# Reading a nanobody interface with CyaY

The target is CyaY, an iron-sulfur cluster assembly protein from Burkholderiales, and the binder is a nanobody. Every structure and outcome here is computed, and none has been checked by experiment.

Target: MTDLEFLNLAELLLRHVEASCDRFNDETDADIDAQRAGGMVTLSFANGSQIVLNQQKPLHEMWLAAKSGGYHFKWQEGAWTDTKGQGEMLQILSREASAQSGLSLAF

Starting binder: QVQLQESGGGLVQPGGSLRLSCAASGDISSIKGLGWYRQSPGKQRELVATIFRIDGTGHVYSVKGRFTISRENAKNAWYLQMNSLKPEDTGVYYCHARVGYLDSSWGQGTQVTVSS

Here is the predicted structure of the unmutated complex.
Amino acid sequence: MTDLEFLNLAELLLRHVEASCDRFNDETDADIDAQRAGGMVTLSFANGSQIVLNQQKPLHEMWLAAKSGGYHFKWQEGAWTDTKGQGEMLQILSREASAQSGLSLAF
Amino acid sequence: QVQLQESGGGLVQPGGSLRLSCAASGDISSIKGLGWYRQSPGKQRELVATIFRIDGTGHVYSVKGRFTISRENAKNAWYLQMNSLKPEDTGVYYCHARVGYLDSSWGQGTQVTVSS
């Protein structure tokens, strides 16, 4: 995987996360503030907690920091897969965002 | 389960074009993403193009500007348009479906040979 391939795949993921938050705000009372800074997206929830997604270009990883802890993902066969075998990135993001919002959110 | 079948491979001269097709059957509603991969002789299978998360607005990415992935929802099919083909594009091309979060379905592959 080249740096350019990584950055392009990471961008698709971050755009999907932003679009999902817009959908949640339109369809529910989630009121998630999604702020984008280059390769990083910060989700801010009504209770004051956050989830941060960011690129780690030297490793070709996407990182997720939530209230429960940190997760690292690599692109493997069409998905961002947790490096410790905990699951898929959108699955984990959905779980953590649901916990921090108090709603059932599916990214 | 989802079953995938590729077609459209073959022998083509350098500079030519091919359109690969992938037909899906089975539990179509479980498909969340679509892709094309290739395996050149002596190399690992590599991503060629993908439509990320088709259960929404679907975002398209292709590794090479000469290649374009597209989808035809009415036929449960997706395509890889390959233009300006080069001998380095020779290999077995596989269609791929992301099923749920962690499952993958793969076709059997279609051979593409670019030779003068």
């Amino acid at each position: 995987m080249t740096d350019l391939e990584f950055l392009n795949l990471a961008e698709l993921l971050l755009r999907h996360v932003e679009a999902s938050c817009d959908r949640f705000n339109d369809e529910t009372d989630a009121d998630i503030d999604a702020q984008r800074a280059g390769g990083m997206v910060t989700l801010s929830f009504a209770n004051g907690s956050q989830i941060v997604l960011n690129q780690q270009k030297p490793l070709h990883e996407m990182w997720l920091a939530a209230k429960s802890g940190g997760y690292h993902f690599k692109w493997q066969e069409g998905a961002w897969t947790d490096t410790k075998g905990q699951g898929e990135m959108l699955q984990i993001l959905s779980r953590e965002a649901s916990a921090q919002s108090g709603l059932s959110l599916a990214f | 389960q989802v079953q995938l079948q590729e077609s459209g491979g073959g022998l083509v001269q350098p500079g030519g074009s091919l359109r690969l097709s992938c037909a899906a059957s089975g539990d179509i509603s479980s498909i969340k993403g679509l892709g094309w991969y290739r395996q050149s002789p002596g190399k690992q299978r590599e991503l060629v193009a993908t439509i990320f998360r088709i259960d929404g607005t679907g975002h398209v990415y292709s590794v090479k500007g000469r290649f374009t992935i597209s989808r035809e929802n009415a036929k449960n099919a997706w395509y890889l348009q390959m233009n300006s083909l080069k001998p380095e594009d020779t290999g077995v091309y596989y269609c791929h479906a992301r099923v749920g979060y962690l499952d993958s379905s793969w076709g059997q592959g279609t051979q593409v040979t670019v030779s003068s």

Numbering runs sequentially along each chain, without an antibody scheme. Initially, the binder's CDR2 residue F52 rests against target L12, L13, H16 and L90, all helical, and strand residue W75. In CDR3, Y101 lies against target E88, L90 and Q91, while H96 hydrogen-bonds to the backbone of target E77. The framework reaches target N8, L9, W75, E77 and G78.

Each design makes substitutions in the incumbent, the best binder so far, and is compared with it.

## Design 1

True or false: R to Y at position 98, Y to S at 101 and L to G at 102 together weaken binding?

Prediction: True, greatly. These CDR3 residues originally touch target A79, G87, E88, L90 and Q91. The variant has no reliable pose, and no single substitution can be blamed.

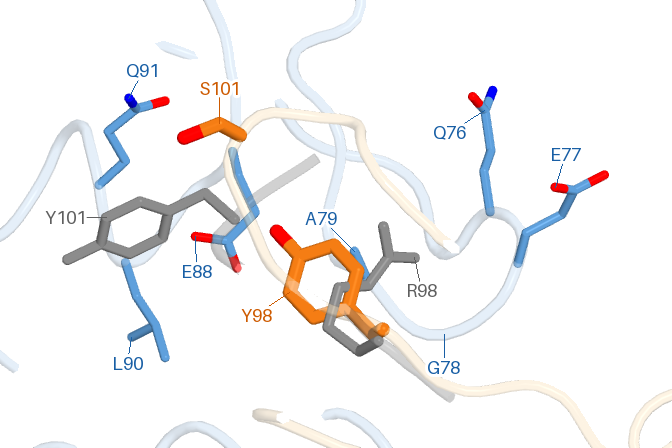
Substitutions at 98 and 101, overlaid on the earlier pose near target A79, E88 and Q91, with old side chains gray, new ones orange and target residues blue. Only one of the repeated predictions is pictured each time, with dashes for its possible hydrogen bonds; the description keeps to bonds found in a majority of the models.

## Design 2

Gain, loss or no change from Y to V at position 101 alone?

Prediction: A large loss. The model cannot place this variant with confidence. Valine is hydrophobic but short, and probably cannot cover target E88, L90 and Q91 as the ring does.

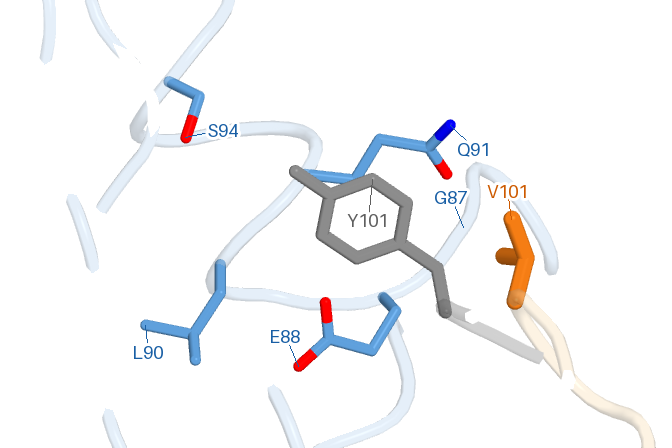
Y to V at position 101, near target E88, L90 and Q91.

## Design 3

How do F to I at position 52, R to M at 53 and Y to R at 101 alter the interaction?

Prediction: It is sharply diminished. No dependable pose emerges. Two aromatic rings that touch target L90 disappear, along with the arginine against target H16, so the causes are entangled.

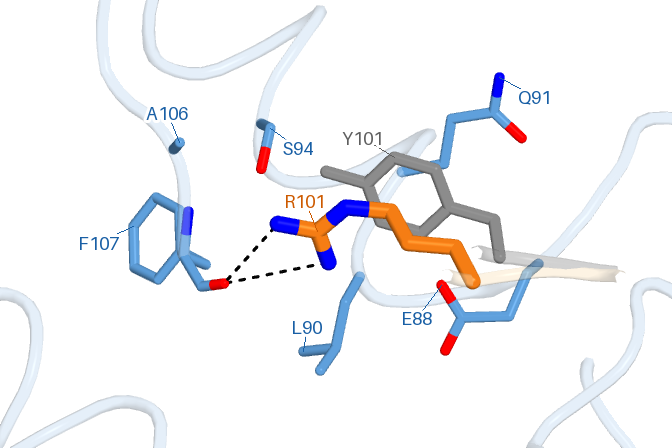
Y to R at position 101, near target E88, L90 and Q91.

## Design 4

With F to Y at position 52, G to R at 56 and G to D at 58, does the variant bind less well?

Prediction: No, it binds better, and becomes the incumbent. In CDR2, Y52 keeps most of phenylalanine's contacts, exchanging target H16 for W80. Neither glycine had a steady contact; now R56 grazes target A19 and D58 forms a salt bridge with target R15. The added ring contact and charge pair may both help.

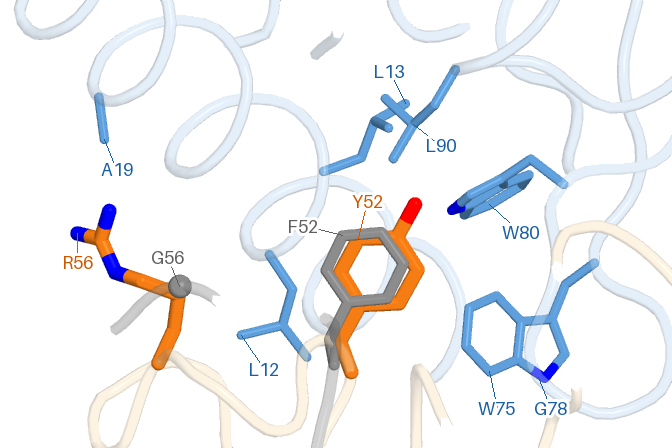
Substitutions at 52 and 56, near target L12, A19, W75 and W80.

## Design 5

Do R to S at position 98 and Y to T at 101 tighten the binder's hold?

Prediction: Seemingly not; it loosens greatly. In the incumbent, R98 hydrogen-bonds to the backbone of target G78, and Y101 meets target E88 and Q91. The shorter replacements may lack the reach, and the pose becomes uncertain.

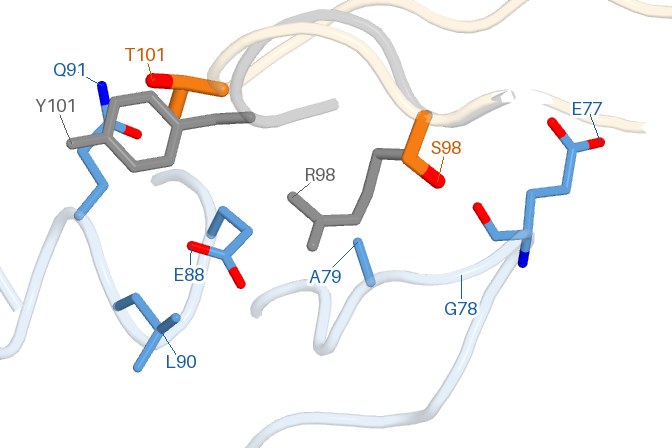
Substitutions at 98 and 101, overlaid on the earlier pose near target G78, A79 and E88.

## Design 6

True or false: L to V at position 34, D to L at 58 and L to G at 102 weaken binding?

Prediction: True, by a wide margin. L34, in CDR1, has no steady target contact, whereas D58 pairs with target R15 and L102 touches target T81, G87 and E88. With no trustworthy pose, their effects cannot be separated.

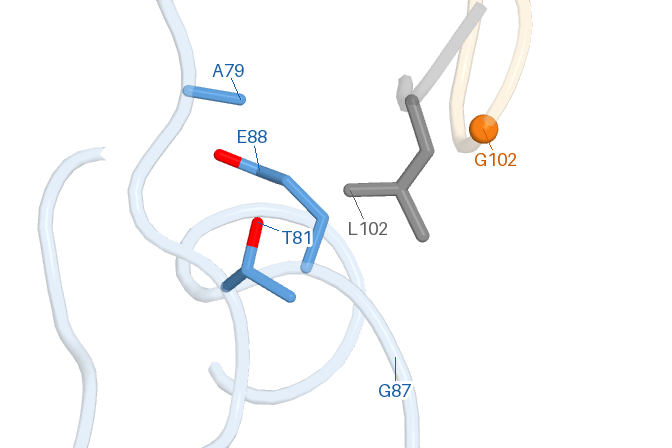
L to G at position 102, overlaid on the earlier pose near target T81, G87 and E88.

## Design 7

Gain, loss or no change from D to L at position 58 alone?

Prediction: A large loss. The variant finds no convincing pose. Leucine is close to aspartate in size but cannot form the salt bridge with target R15, suggesting that charge matters here. This substitution could account for design 6.

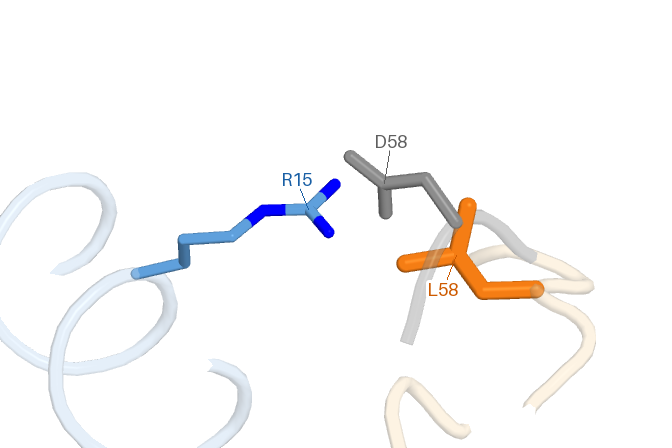
D to L at position 58, overlaid on the earlier pose near target R15.

## Design 8

How do R to S at position 53 and T to A at 57 alter the interaction?

Prediction: It is greatly enhanced, giving a new incumbent. Where R53 leaned on target H16, the small S53 hydrogen-bonds to it. Position 57 makes no steady contact either way. Binder Y52 regains target H16 and Y101 gains a hydrogen bond to target S94, although some other CDR3 contacts lapse. A closer fit around the histidine is plausible, but neither substitution is tested alone.

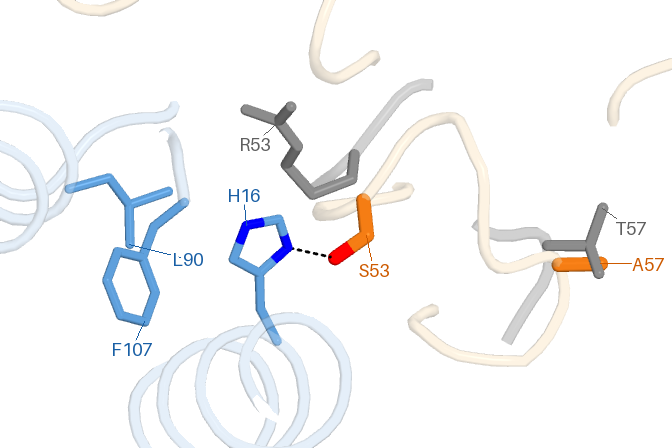
Substitutions at 53 and 57, near target H16, L90 and F107.

## Design 9

With D to L at position 58, R to Y at 98 and Y to N at 101, does the variant bind less well?

Prediction: Yes, far less well. No reliable pose remains. The replaced residues supply the salt bridge to target R15 and hydrogen bonds to target G78 and S94, and any of these losses might contribute.

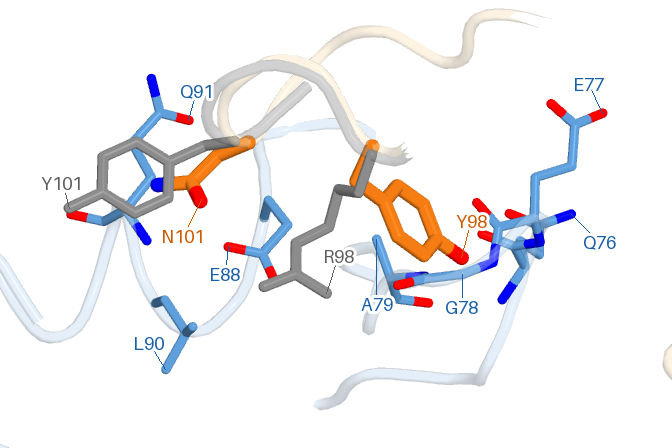
Substitutions at 98 and 101, overlaid on the earlier pose near target G78, A79 and Q91.

## Design 10

Does L to G at position 102, by itself, tighten the hold?

Prediction: Seemingly yes, and this becomes the incumbent. Leucine rests on target G87, E88 and Q91, while glycine only brushes A79 and E88. Reduced contact does not explain the gain; perhaps glycine relieves crowding or lets CDR3 bend more comfortably. Its companions now look likelier culprits in designs 1 and 6.

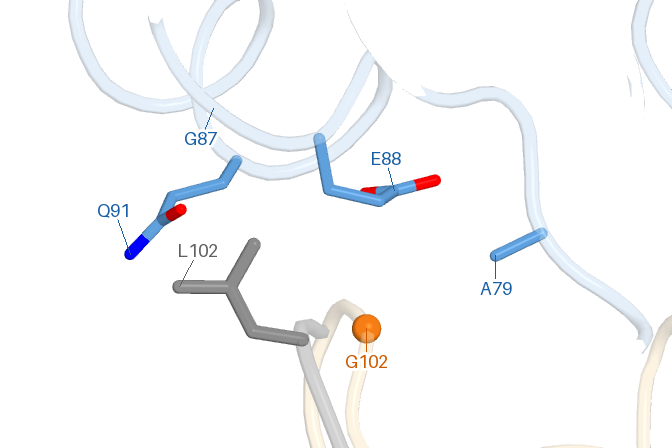
L to G at position 102, near target G87, E88 and Q91.

## Design 11

True or false: R to E at position 56, H to Y at 59 and G to W at 102 weaken binding?

Prediction: True, severely. The model settles on no clear pose. Tryptophan may crowd target A79 and E88, but the charge reversal near target A19 or the replacement of H59 against target R15 could also be responsible.

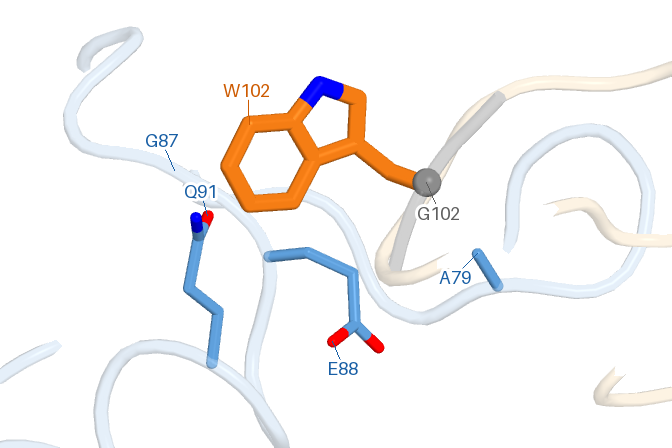
G to W at position 102, overlaid on the earlier pose near target A79 and E88.

## Design 12

Gain, loss or no change from Y to S at position 101 with S to D at 104?

Prediction: A large loss. The pose is unresolved. Besides removing the ring at 101, this design replaces a CDR3 serine that hydrogen-bonds to target E77 with an acid that may repel it.

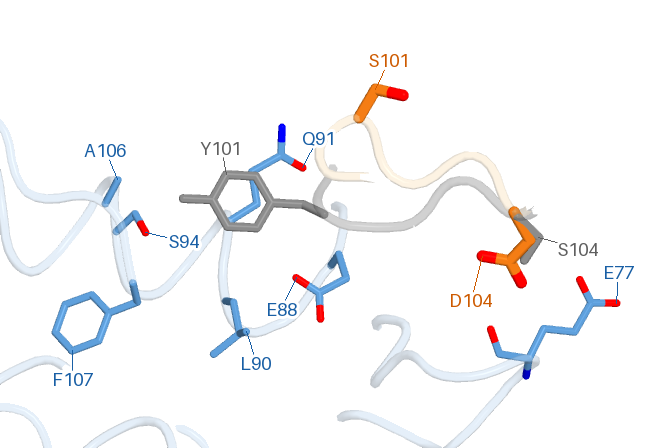
Substitutions at 101 and 104, overlaid on the earlier pose near target E77, Q91 and S94.

## Design 13

How does Y to S at position 101 alter the interaction when paired with S to H at 104?

Prediction: It is strongly diminished. S101 makes a backbone hydrogen bond with target Q91, but tyrosine's packing and its bond to target S94 vanish. H104 touches target A79 instead of bonding to E77. Binder Y52 also loses target W80 and Y61 shifts contacts, suggesting a wider disturbance.

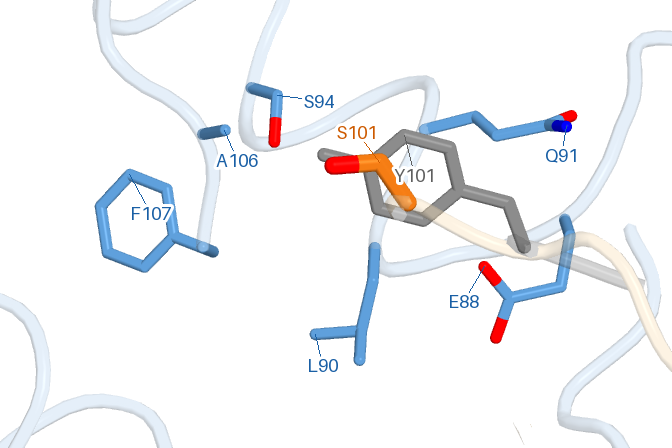
Y to S at position 101, near target L90, Q91 and S94.

## Design 14

With Y to A at position 52, does the variant bind less well?

Prediction: Yes, much less well. Tyrosine spans target L12, L13, H16, W75, W80 and L90, whereas alanine reaches only L12. This largely hydrophobic patch is probably left underfilled. Binder R98 also loses its bond to target G78.

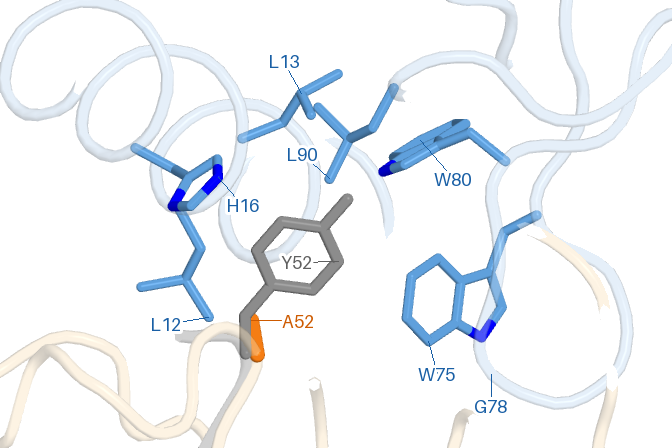
Y to A at position 52, near target L12, W75, W80 and L90.

## Design 15

Does D to L at position 58 tighten the hold of the present incumbent?

Prediction: Seemingly not; the grip slackens greatly. Here D58 only skims target R15, and leucine makes no steady contact. So small a contact change hardly explains the outcome. Longer-range attraction or an effect on CDR2 shape may matter.

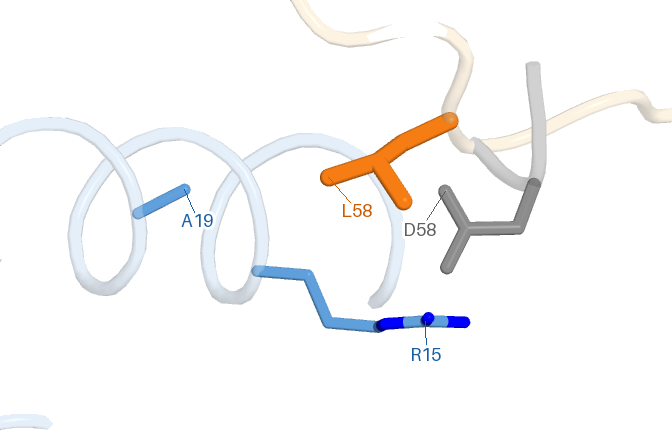
D to L at position 58, near target R15 and A19.

## Design 16

True or false: Y to S at position 52, H to S at 59 and Y to M at 101 weaken binding?

Prediction: True, substantially. No credible pose is found. Both tyrosines go, as does the histidine against target R15, probably stripping away too much packing surface.

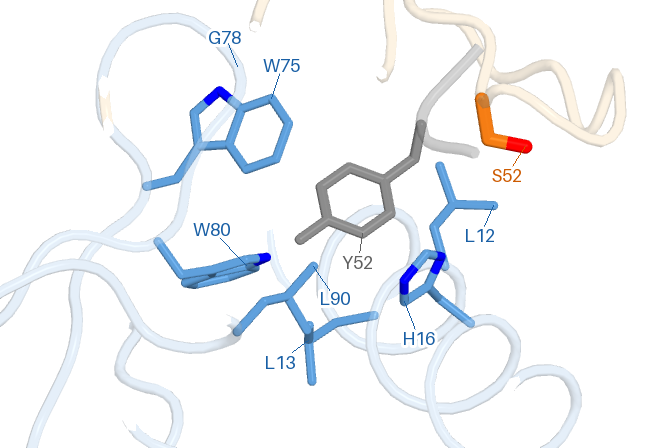
Y to S at position 52, overlaid on the earlier pose near target L12, W75 and W80.

## Design 17

Gain, loss or no change from Y to L at position 52 with S to Y at 104?

Prediction: A large loss. L52 retains only target L12 and H16, and Y104 lies against target E77 without serine's hydrogen bonds. Binder S53 also loses its bond to H16. Leucine seems a poor stand-in for the ring, though either substitution may contribute.

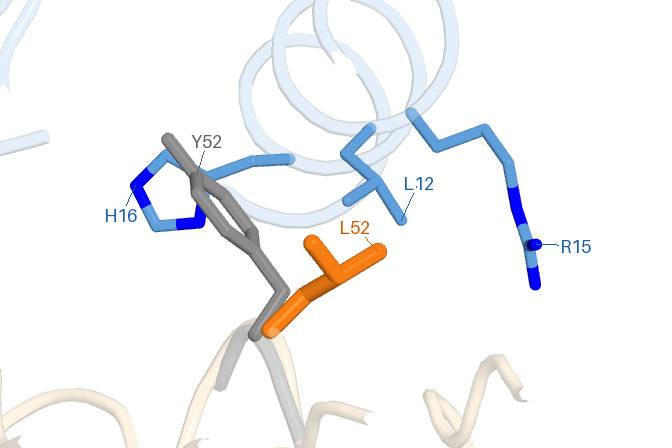
Y to L at position 52, with the old binder overlaid on the new pose near target L12, R15 and H16.

## What the target wants

Design 10 is the best overall, with a confidently modelled interface and far better predicted binding than the start. It carries Y52, S53, R56, A57, D58 and G102.

Final binder: QVQLQESGGGLVQPGGSLRLSCAASGDISSIKGLGWYRQSPGKQRELVATIYSIDRADHVYSVKGRFTISRENAKNAWYLQMNSLKPEDTGVYYCHARVGYGDSSWGQGTQVTVSS

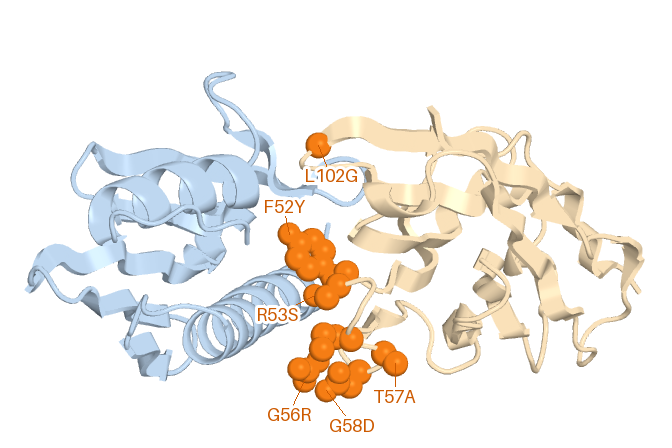
The final complex, with the target pale blue, the binder pale orange and side chains that differ from the start as orange spheres.

The predictions favor a large aromatic at binder position 52, filling the patch around target L12, W75, W80 and L90, and tyrosine at 101, covering target E88, L90 and Q91 while bonding to S94. They also favor aspartate at 58 near target R15, glycine at 102 and, alongside A57, a small polar side chain at 53 facing target H16.

Binder R98 and S104 hydrogen-bond to the target's E77–G78 loop and look worth keeping, though neither is varied alone. Binder Y37, L47, Y61, H96 and W106 contribute contacts but go untested. The models argue against shrinking either key ring or putting leucine at 58 and, less conclusively, against bulk at 102 or an acid beside target E77.